Client: A phenylalanine sits on a helix of aspartate racemase, in the site this nanobody is modelled against.

The target is: MKTIGILGGMSAASTQIYYRHLCLLTRQRLGGLHSPSLLIRSLDFAAIEALQAADAWAEAGRILNAEARALERGGADLLVLATNTMHREAEAMMQGVRLPLVHIADATAEAVVKGGCRRPGLMATGFTMAEGGFYVGRLRGRGLEVVVPEEGDRTETHRIIYEELCKEVVTEESRGKYEAIARRLVERGADCLILGCTEVGMLLDQGNVEVPVFDTTFVHCEAALAMALAGA

The starting nanobody is: ELQLVESGGGLVQAGGSLTVSCAASGDVKRMLIMGWSRQAPGKERELVAEIKSYGVTLYADTVKGRFTISRDNAKNTLYLQMNSLKPEDTAMYYCAAASLPRRELTLHWGQGTQVTVSG

Folding the sequences together gives this model.
């Protein structure tokens, strides 16, 4: 079993989910007392968030690169960046690093293609859904015809995340709005739905969405474990 | 609380076929992964096959081409069709499912059904 180097803390809650997912999936696959071999570097999110707020992406990238190199020296065999947002700096992070990176957008694209889909609808934060953004661009570069909500629906998707779901406020009114946004994506040709942040998953899942649903965090953990278990 | 109950195991001749089933007390379309693992006496449990919520399947090399995993969401049931059975397939077969209630991944296991291949 290869050692997974996880660069996390962005946020700590997200990194806890990665740890638990990988542990449970490893036991399911291998049985017995098997657990994943992990090196976890969990950064202080306040420091990273301050750089994001200051638009200091070059400095954030240098910090990620330094941490990726430290994980490589520490014996990691592959890297996982446990956040959607910071994949904006994935190239800078991996400069001079020989390890493979399990990129969250690539893992998601692969799962969508293997699931027989090609036109994913995307529901996430407004930054992640941006037409010219790194996430949509990466998915399209992998051959997917990404469908984002129209402007009003993008604004409403984003508002509910930040004003309600991030504060753990879950209402049936907002569930109905998200269900309607998802239906409009399908009407515009989406053949599946990508849940591009965990908050959207509080309102939508396979039970109330008629097309296949892909949770990016889960898919990312699956891809990382698959690489860790692949031949020596 | 999700409950998984396997059935359909039994004694079968080498080269024969058998279908095992797993009835779930919960909505199987909400399961991110469902699958079958097996454990022969004195060996570790090993993955046999799995199916993801979006339909993608994975098979162990030792069963690829002989076994087919499927699920029926309306009946909340997972199936494993086993063809061209060999004595080496003799094991206790366990159903497993992974769900994501409240964004927390949770694994569920059944009690198992015995498959014995003679000859």
């Amino acid at each position: 079993m290869k050692t997974i180097g996880i660069l996390g803390g962005m946020s700590a809650a997200s990194t806890q989910i990665y740890y638990r997912h990988l542990c449970l999936l490893t036991r399911q696959r291998l049985g017995g007392l098997h657990s994943p071999s992990l090196l976890i570097r969990s950064l202080d999110f306040a420091a990273i968030e301050a750089l994001q707020a200051a638009d200091a992406w070059a400095e954030a990238g240098r910090i990620l690169n330094a941490e990726a190199r430290a994980l490589e020296r520490g014996g990691a065999d592959l890297l996982v960046l446990a956040t959607n947002t910071m994949h904006r700096e994935a190239e800078a992070m991996m400069q001079g690093v020989r390890l493979p990176l399990v990129h969250i957008a690539d893992a998601t694209a692969e799962a969508v293609v293997k699931g027989g889909c090609r036109r994913p609808g995307l529901m996430a934060t407004g930054f992640t859904m941006a037409e010219g953004g790194f996430y949509v661009g990466r998915l399209r570069g992998r051959g997917l015809e990404v469908v984002v909500p129209e402007e009003g629906d993008r604004t409403e998707t984003h508002r509910i995340i930040y004003e309600e779901l991030c504060k753990e406020v879950v209402t049936e009114e907002s569930r109905g709005k998200y269900e309607a946004i998802a239906r409009r994506l399908v009407e515009r040709g989406a053949d599946c739905l990508i849940l591009g942040c965990t908050e959207v998953g509080m309102l939508l899942d396979q039970g109330n969405v008629e097309v296949p649903v892909f949770d990016t965090t889960f898919v990312h953990c699956e891809a990382a474990l698959a690489m860790a278990l692949a031949g020596a | 609380e999700l409950q998984l109950v396997e059935s359909g195991g039994g004694l079968v001749q080498a080269g024969g076929s058998l279908t095992v089933s797993c009835a779930a007390s919960g909505d199987v379309k909400r399961m991110l992964i469902m699958g079958w693992s097996r454990q022969a006496p004195g060996k570790e449990r090993e993955l046999v096959a799995e199916i993801k919520s979006y339909g993608v399947t994975l098979y162990a090399d030792t069963v690829k081409g002989r076994f087919t995993i499927s699920r029926d969401n309306a009946k909340n049931t997972l199936y494993l069709q086993m063809n061209s059975l060999k004595p080496e397939d003799t094991a206790m077969y366990y159903c497993a499912a992974a769900s994501l209630p409240r964004r927390e991944l949770t694994l569920h296991w059944g009690q198992g059904t015995q498959v014995t291949v003679s000859g």

Consultant: That is the target's Phe218, which meets binder Leu32 and Leu105. Numbering runs sequentially along each chain, without an antibody scheme. Every structure and outcome here is computed, and none is measured.

Client: Binder Leu100, in CDR3, only grazes target His21 and Asp215. Would L100Y strengthen the grip?

Consultant: No, predicted binding stays roughly where it is. Tyr100 rests against target Ile17, His21 and Asp215, but binder Glu104 stops packing against target Arg20, perhaps cancelling the gain. The start remains our template, the best design so far.

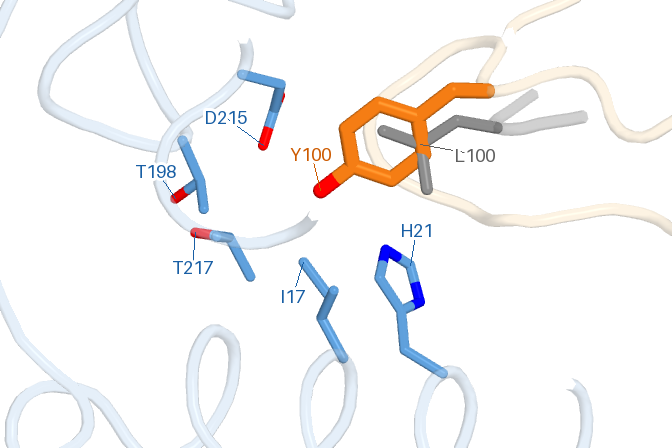
L100Y near target Ile17, His21 and Asp215, with the old side chain gray, the new one orange and target residues blue. These views use one predicted model apiece and draw its polar contacts as dashes; the text goes by what most predictions agree on, which may be fewer bonds.

Client: In CDR3, Ala98 has no stable contact, while Glu104 forms a salt bridge with target Arg20. Does A98N with E104D strengthen binding?

Consultant: Yes, the prediction improves, and this becomes the template. Asn98 hydrogen-bonds to target Gln28 and the backbone of Leu24, while Asp104 loses Arg20. The new bonds may outweigh the lost bridge, though this round cannot separate the mutations.

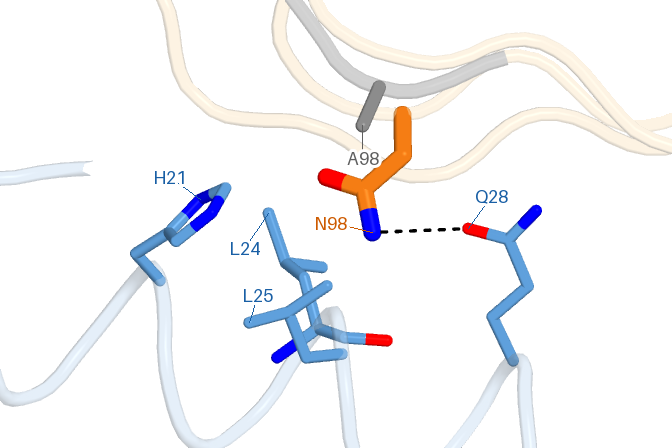
A98N beside target Leu24 and Gln28.

Client: Glu50 in CDR2 makes a salt bridge with target Arg29. Does E50H render the binder less effective?

Consultant: Yes, it is predicted to be far less effective, with no reliable placement on the target. Histidine is mostly neutral and probably cannot replace that charge pairing.

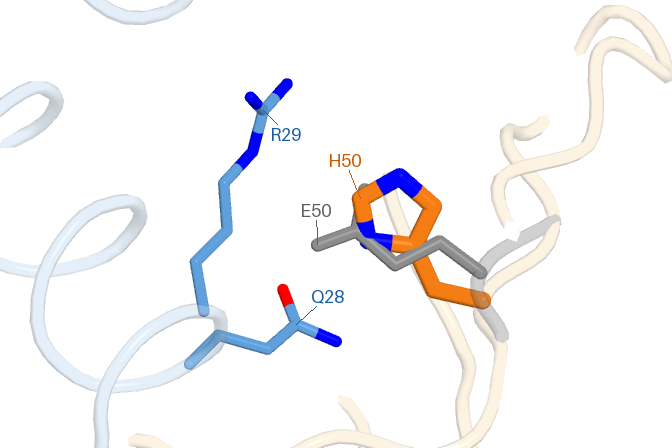
E50H beside target Gln28 and Arg29.

Client: Arg102 in CDR3 lies against target Arg175, positive beside positive. Is R102E good or bad for binding?

Consultant: Neither, as modelled, so the template stands. Glu102 just brushes target Asp205. Removing one like-charge pairing may gain little when the new acid sits near another acid.

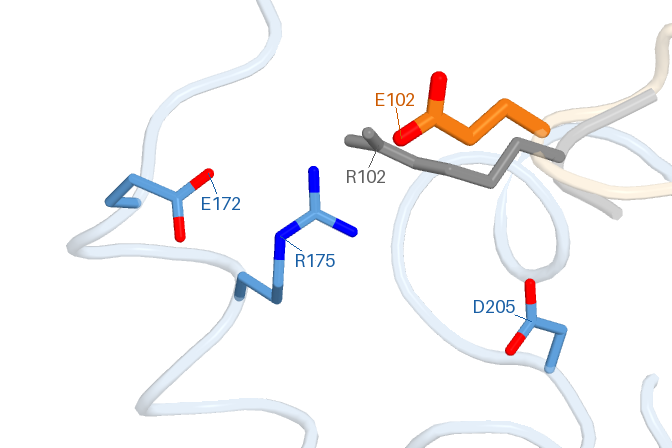
R102E among target Glu172, Arg175 and Asp205.

Client: Val56 in CDR2 leans on target Lys114. Might V56W bind more poorly?

Consultant: Yes, much poorer binding is expected, and no convincing complex emerges. The bulky indole probably lacks room against that helix.

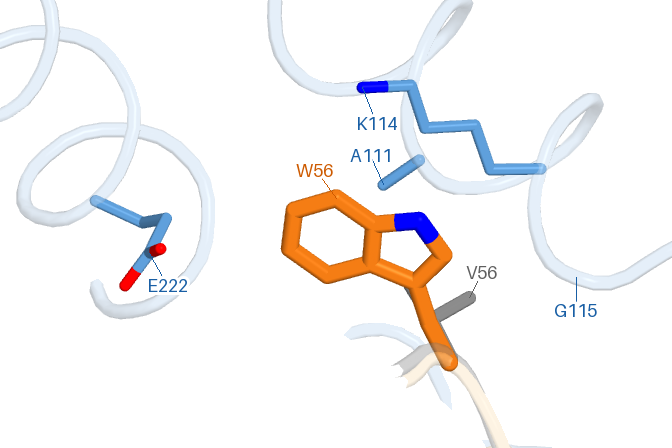
V56W near target Ala111, Lys114 and Gly115.

Client: Binder Arg102 still meets target Arg175, and Thr106 in CDR3 skims target Arg20 and Leu24. Would R102E with T106M tighten the grip?

Consultant: No, the predicted grip weakens greatly, leaving the binder's position uncertain. Since R102E alone is neutral, suspicion falls on the longer methionine or on the combination.

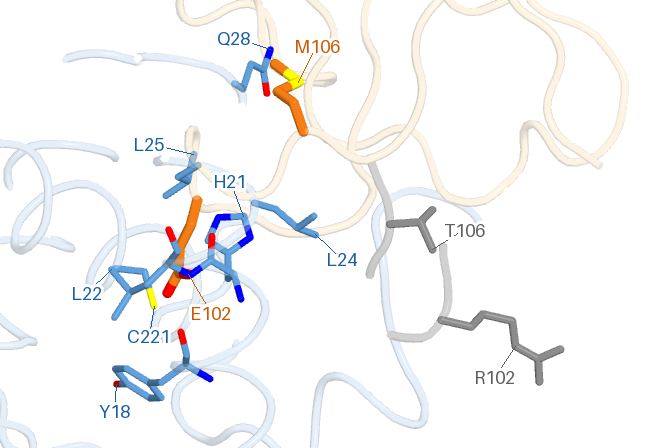
The R102E, T106M variant laid onto the earlier design's pose, near target His21, Leu24 and Leu25.

Client: Leu32 in CDR1 touches target Phe218. So does Leu105 in CDR3, which also meets target Ile17 and hydrogen-bonds to Arg20 through its backbone. Does L32W with L105V strengthen binding?

Consultant: No, computed binding gets far weaker, with no trustworthy arrangement. Tryptophan may crowd Phe218 or valine may fall short of it, but neither can be blamed alone.

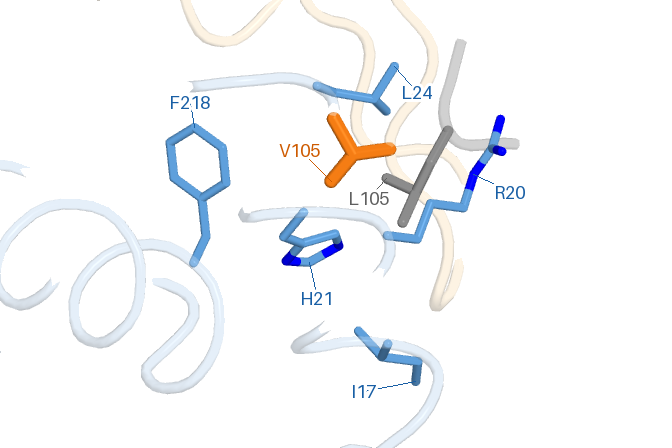
L105V near target Ile17, Arg20 and Phe218.

Client: Binder Asp104 has no lasting target contact. Does D104E, restoring glutamate, make the binder less effective?

Consultant: No, it is predicted to be more effective and becomes the template. Glu104 has no lasting contact either, so the contacts do not explain the gain. The template now differs from the start only by A98N, which therefore helps on its own.

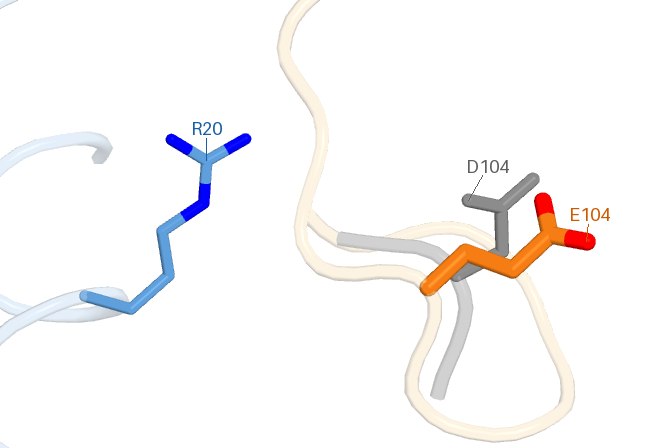
D104E near target Arg20.

Client: Ser99 in CDR3 hydrogen-bonds to target His21. Good or bad for binding: S99R?

Consultant: Very bad, by prediction. Arg99 finds no steady partner, and binder Leu105 comes off target Phe218, although binder Ile33 now reaches that ring. The long, charged side chain probably unsettles the loop.

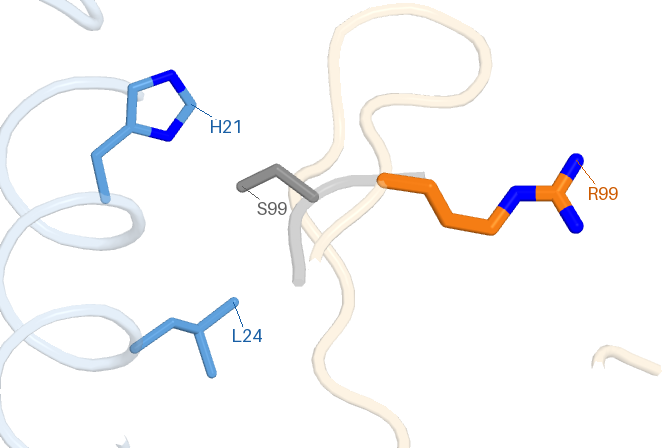
S99R beside target His21 and Leu24.

Client: Binder Leu32 sits against target Phe218. Might L32Q bind more poorly?

Consultant: No, similar binding is expected, and the template keeps leucine. Gln32 still contacts the ring, suggesting that a polar side chain of comparable size can serve.

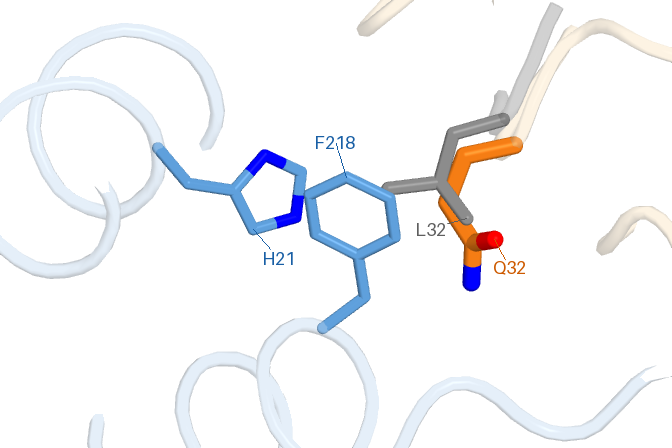
L32Q near target His21 and Phe218.

Client: Back to binder Val56, against target Lys114. Would V56A strengthen the grip?

Consultant: No, it weakens the modelled grip. Ala56 still reaches Lys114, but target Glu222 loses its salt bridge with binder Lys52 and gains a hydrogen bond from binder Tyr54. The smaller side chain may let CDR2 settle less favorably.

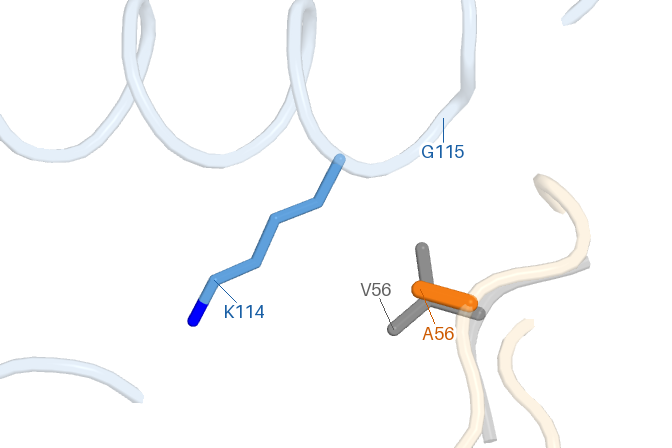
V56A beside target Lys114 and Gly115.

Client: Binder Glu50 pairs with target Arg29 but also lies near the target's negative Glu222. Does E50T strengthen binding?

Consultant: No, predicted binding gets much weaker. Thr50 merely grazes target Gln28. The salt bridge apparently matters more than any repulsion relieved.

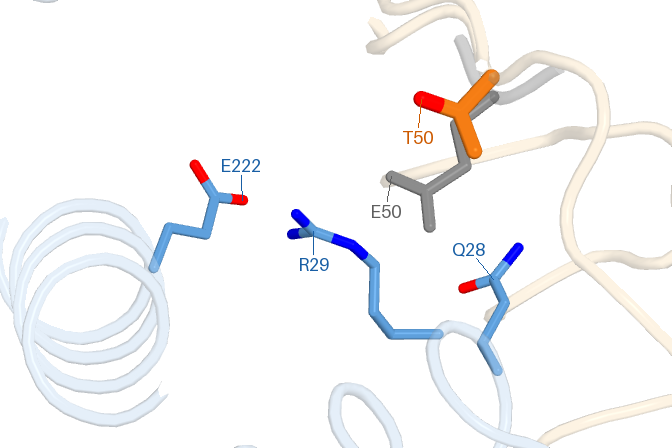
E50T near target Gln28, Arg29 and Glu222.

Client: Binder Ser99 has its hydrogen bond to target His21. Does S99T render the binder less effective?

Consultant: No, more effective in the prediction, making this the template. Thr99 keeps the bond and also packs against target Phe218. Its extra methyl group likely adds contact without sacrificing the hydroxyl.

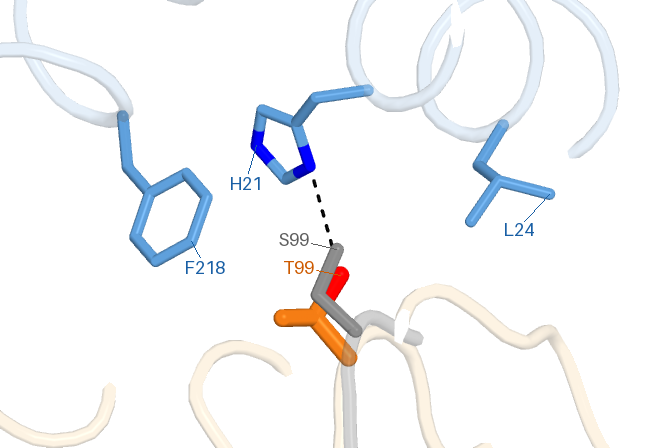
S99T near target His21, Leu24 and Phe218.

Client: Lys29 in CDR1 hardly reaches target Gln206. Is K29N good or bad?

Consultant: It is predicted to be very bad, with no dependable docking. So faint a contact does not explain that, though a change in loop shape is possible.

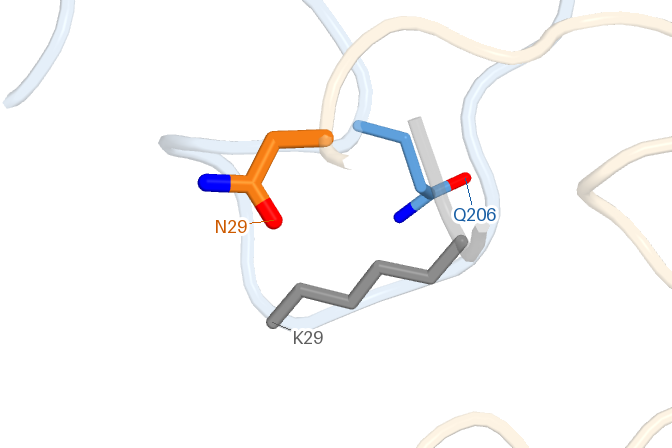
K29N laid onto the earlier design's pose, near target Gln206.

Client: Binder Glu50 bridges to target Arg29, and binder Thr99 meets target His21 and Phe218. Might E50Y with T99Q bind more poorly?

Consultant: Yes, far poorer binding is expected, and the complex is poorly defined. Losing the acid or lengthening residue 99 could each be responsible.

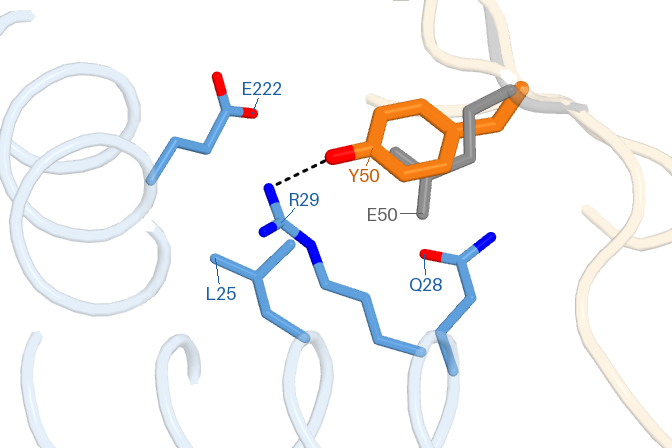
E50Y near target Gln28, Arg29 and Glu222.

Client: Which design comes out best overall?

Consultant: The one carrying A98N and S99T, with a confidently modelled interface and far better predicted binding than the start.

Its sequence is: ELQLVESGGGLVQAGGSLTVSCAASGDVKRMLIMGWSRQAPGKERELVAEIKSYGVTLYADTVKGRFTISRDNAKNTLYLQMNSLKPEDTAMYYCAANTLPRRELTLHWGQGTQVTVSG

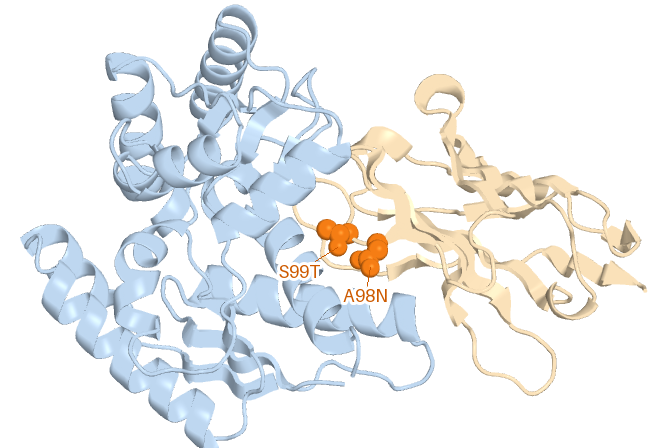
The whole final complex, with the target pale blue, the binder pale orange and side chains that differ from the start as orange spheres.

Client: So what does this target want from a binder?

Consultant: The predictions favor glutamate at binder position 50 for target Arg29, asparagine at 98 for target Gln28, and threonine at 99 to reach both target His21 and Phe218. Against target Lys114, valine at 56 beats both alanine and tryptophan.

Binder Leu32, Arg103 and Leu105 also surround Phe218, with glutamine tolerated at 32. Binder Arg30 and Arg103 form salt bridges with target Asp205 and Asp215 respectively, though no round tests them.

The predictions also favor keeping binder Lys29 and Glu104, despite their scant contacts. They argue against removing the acid at 50 or putting a long side chain at 99, and suggest caution at 105 and 106, which change only in paired mutations that fare badly.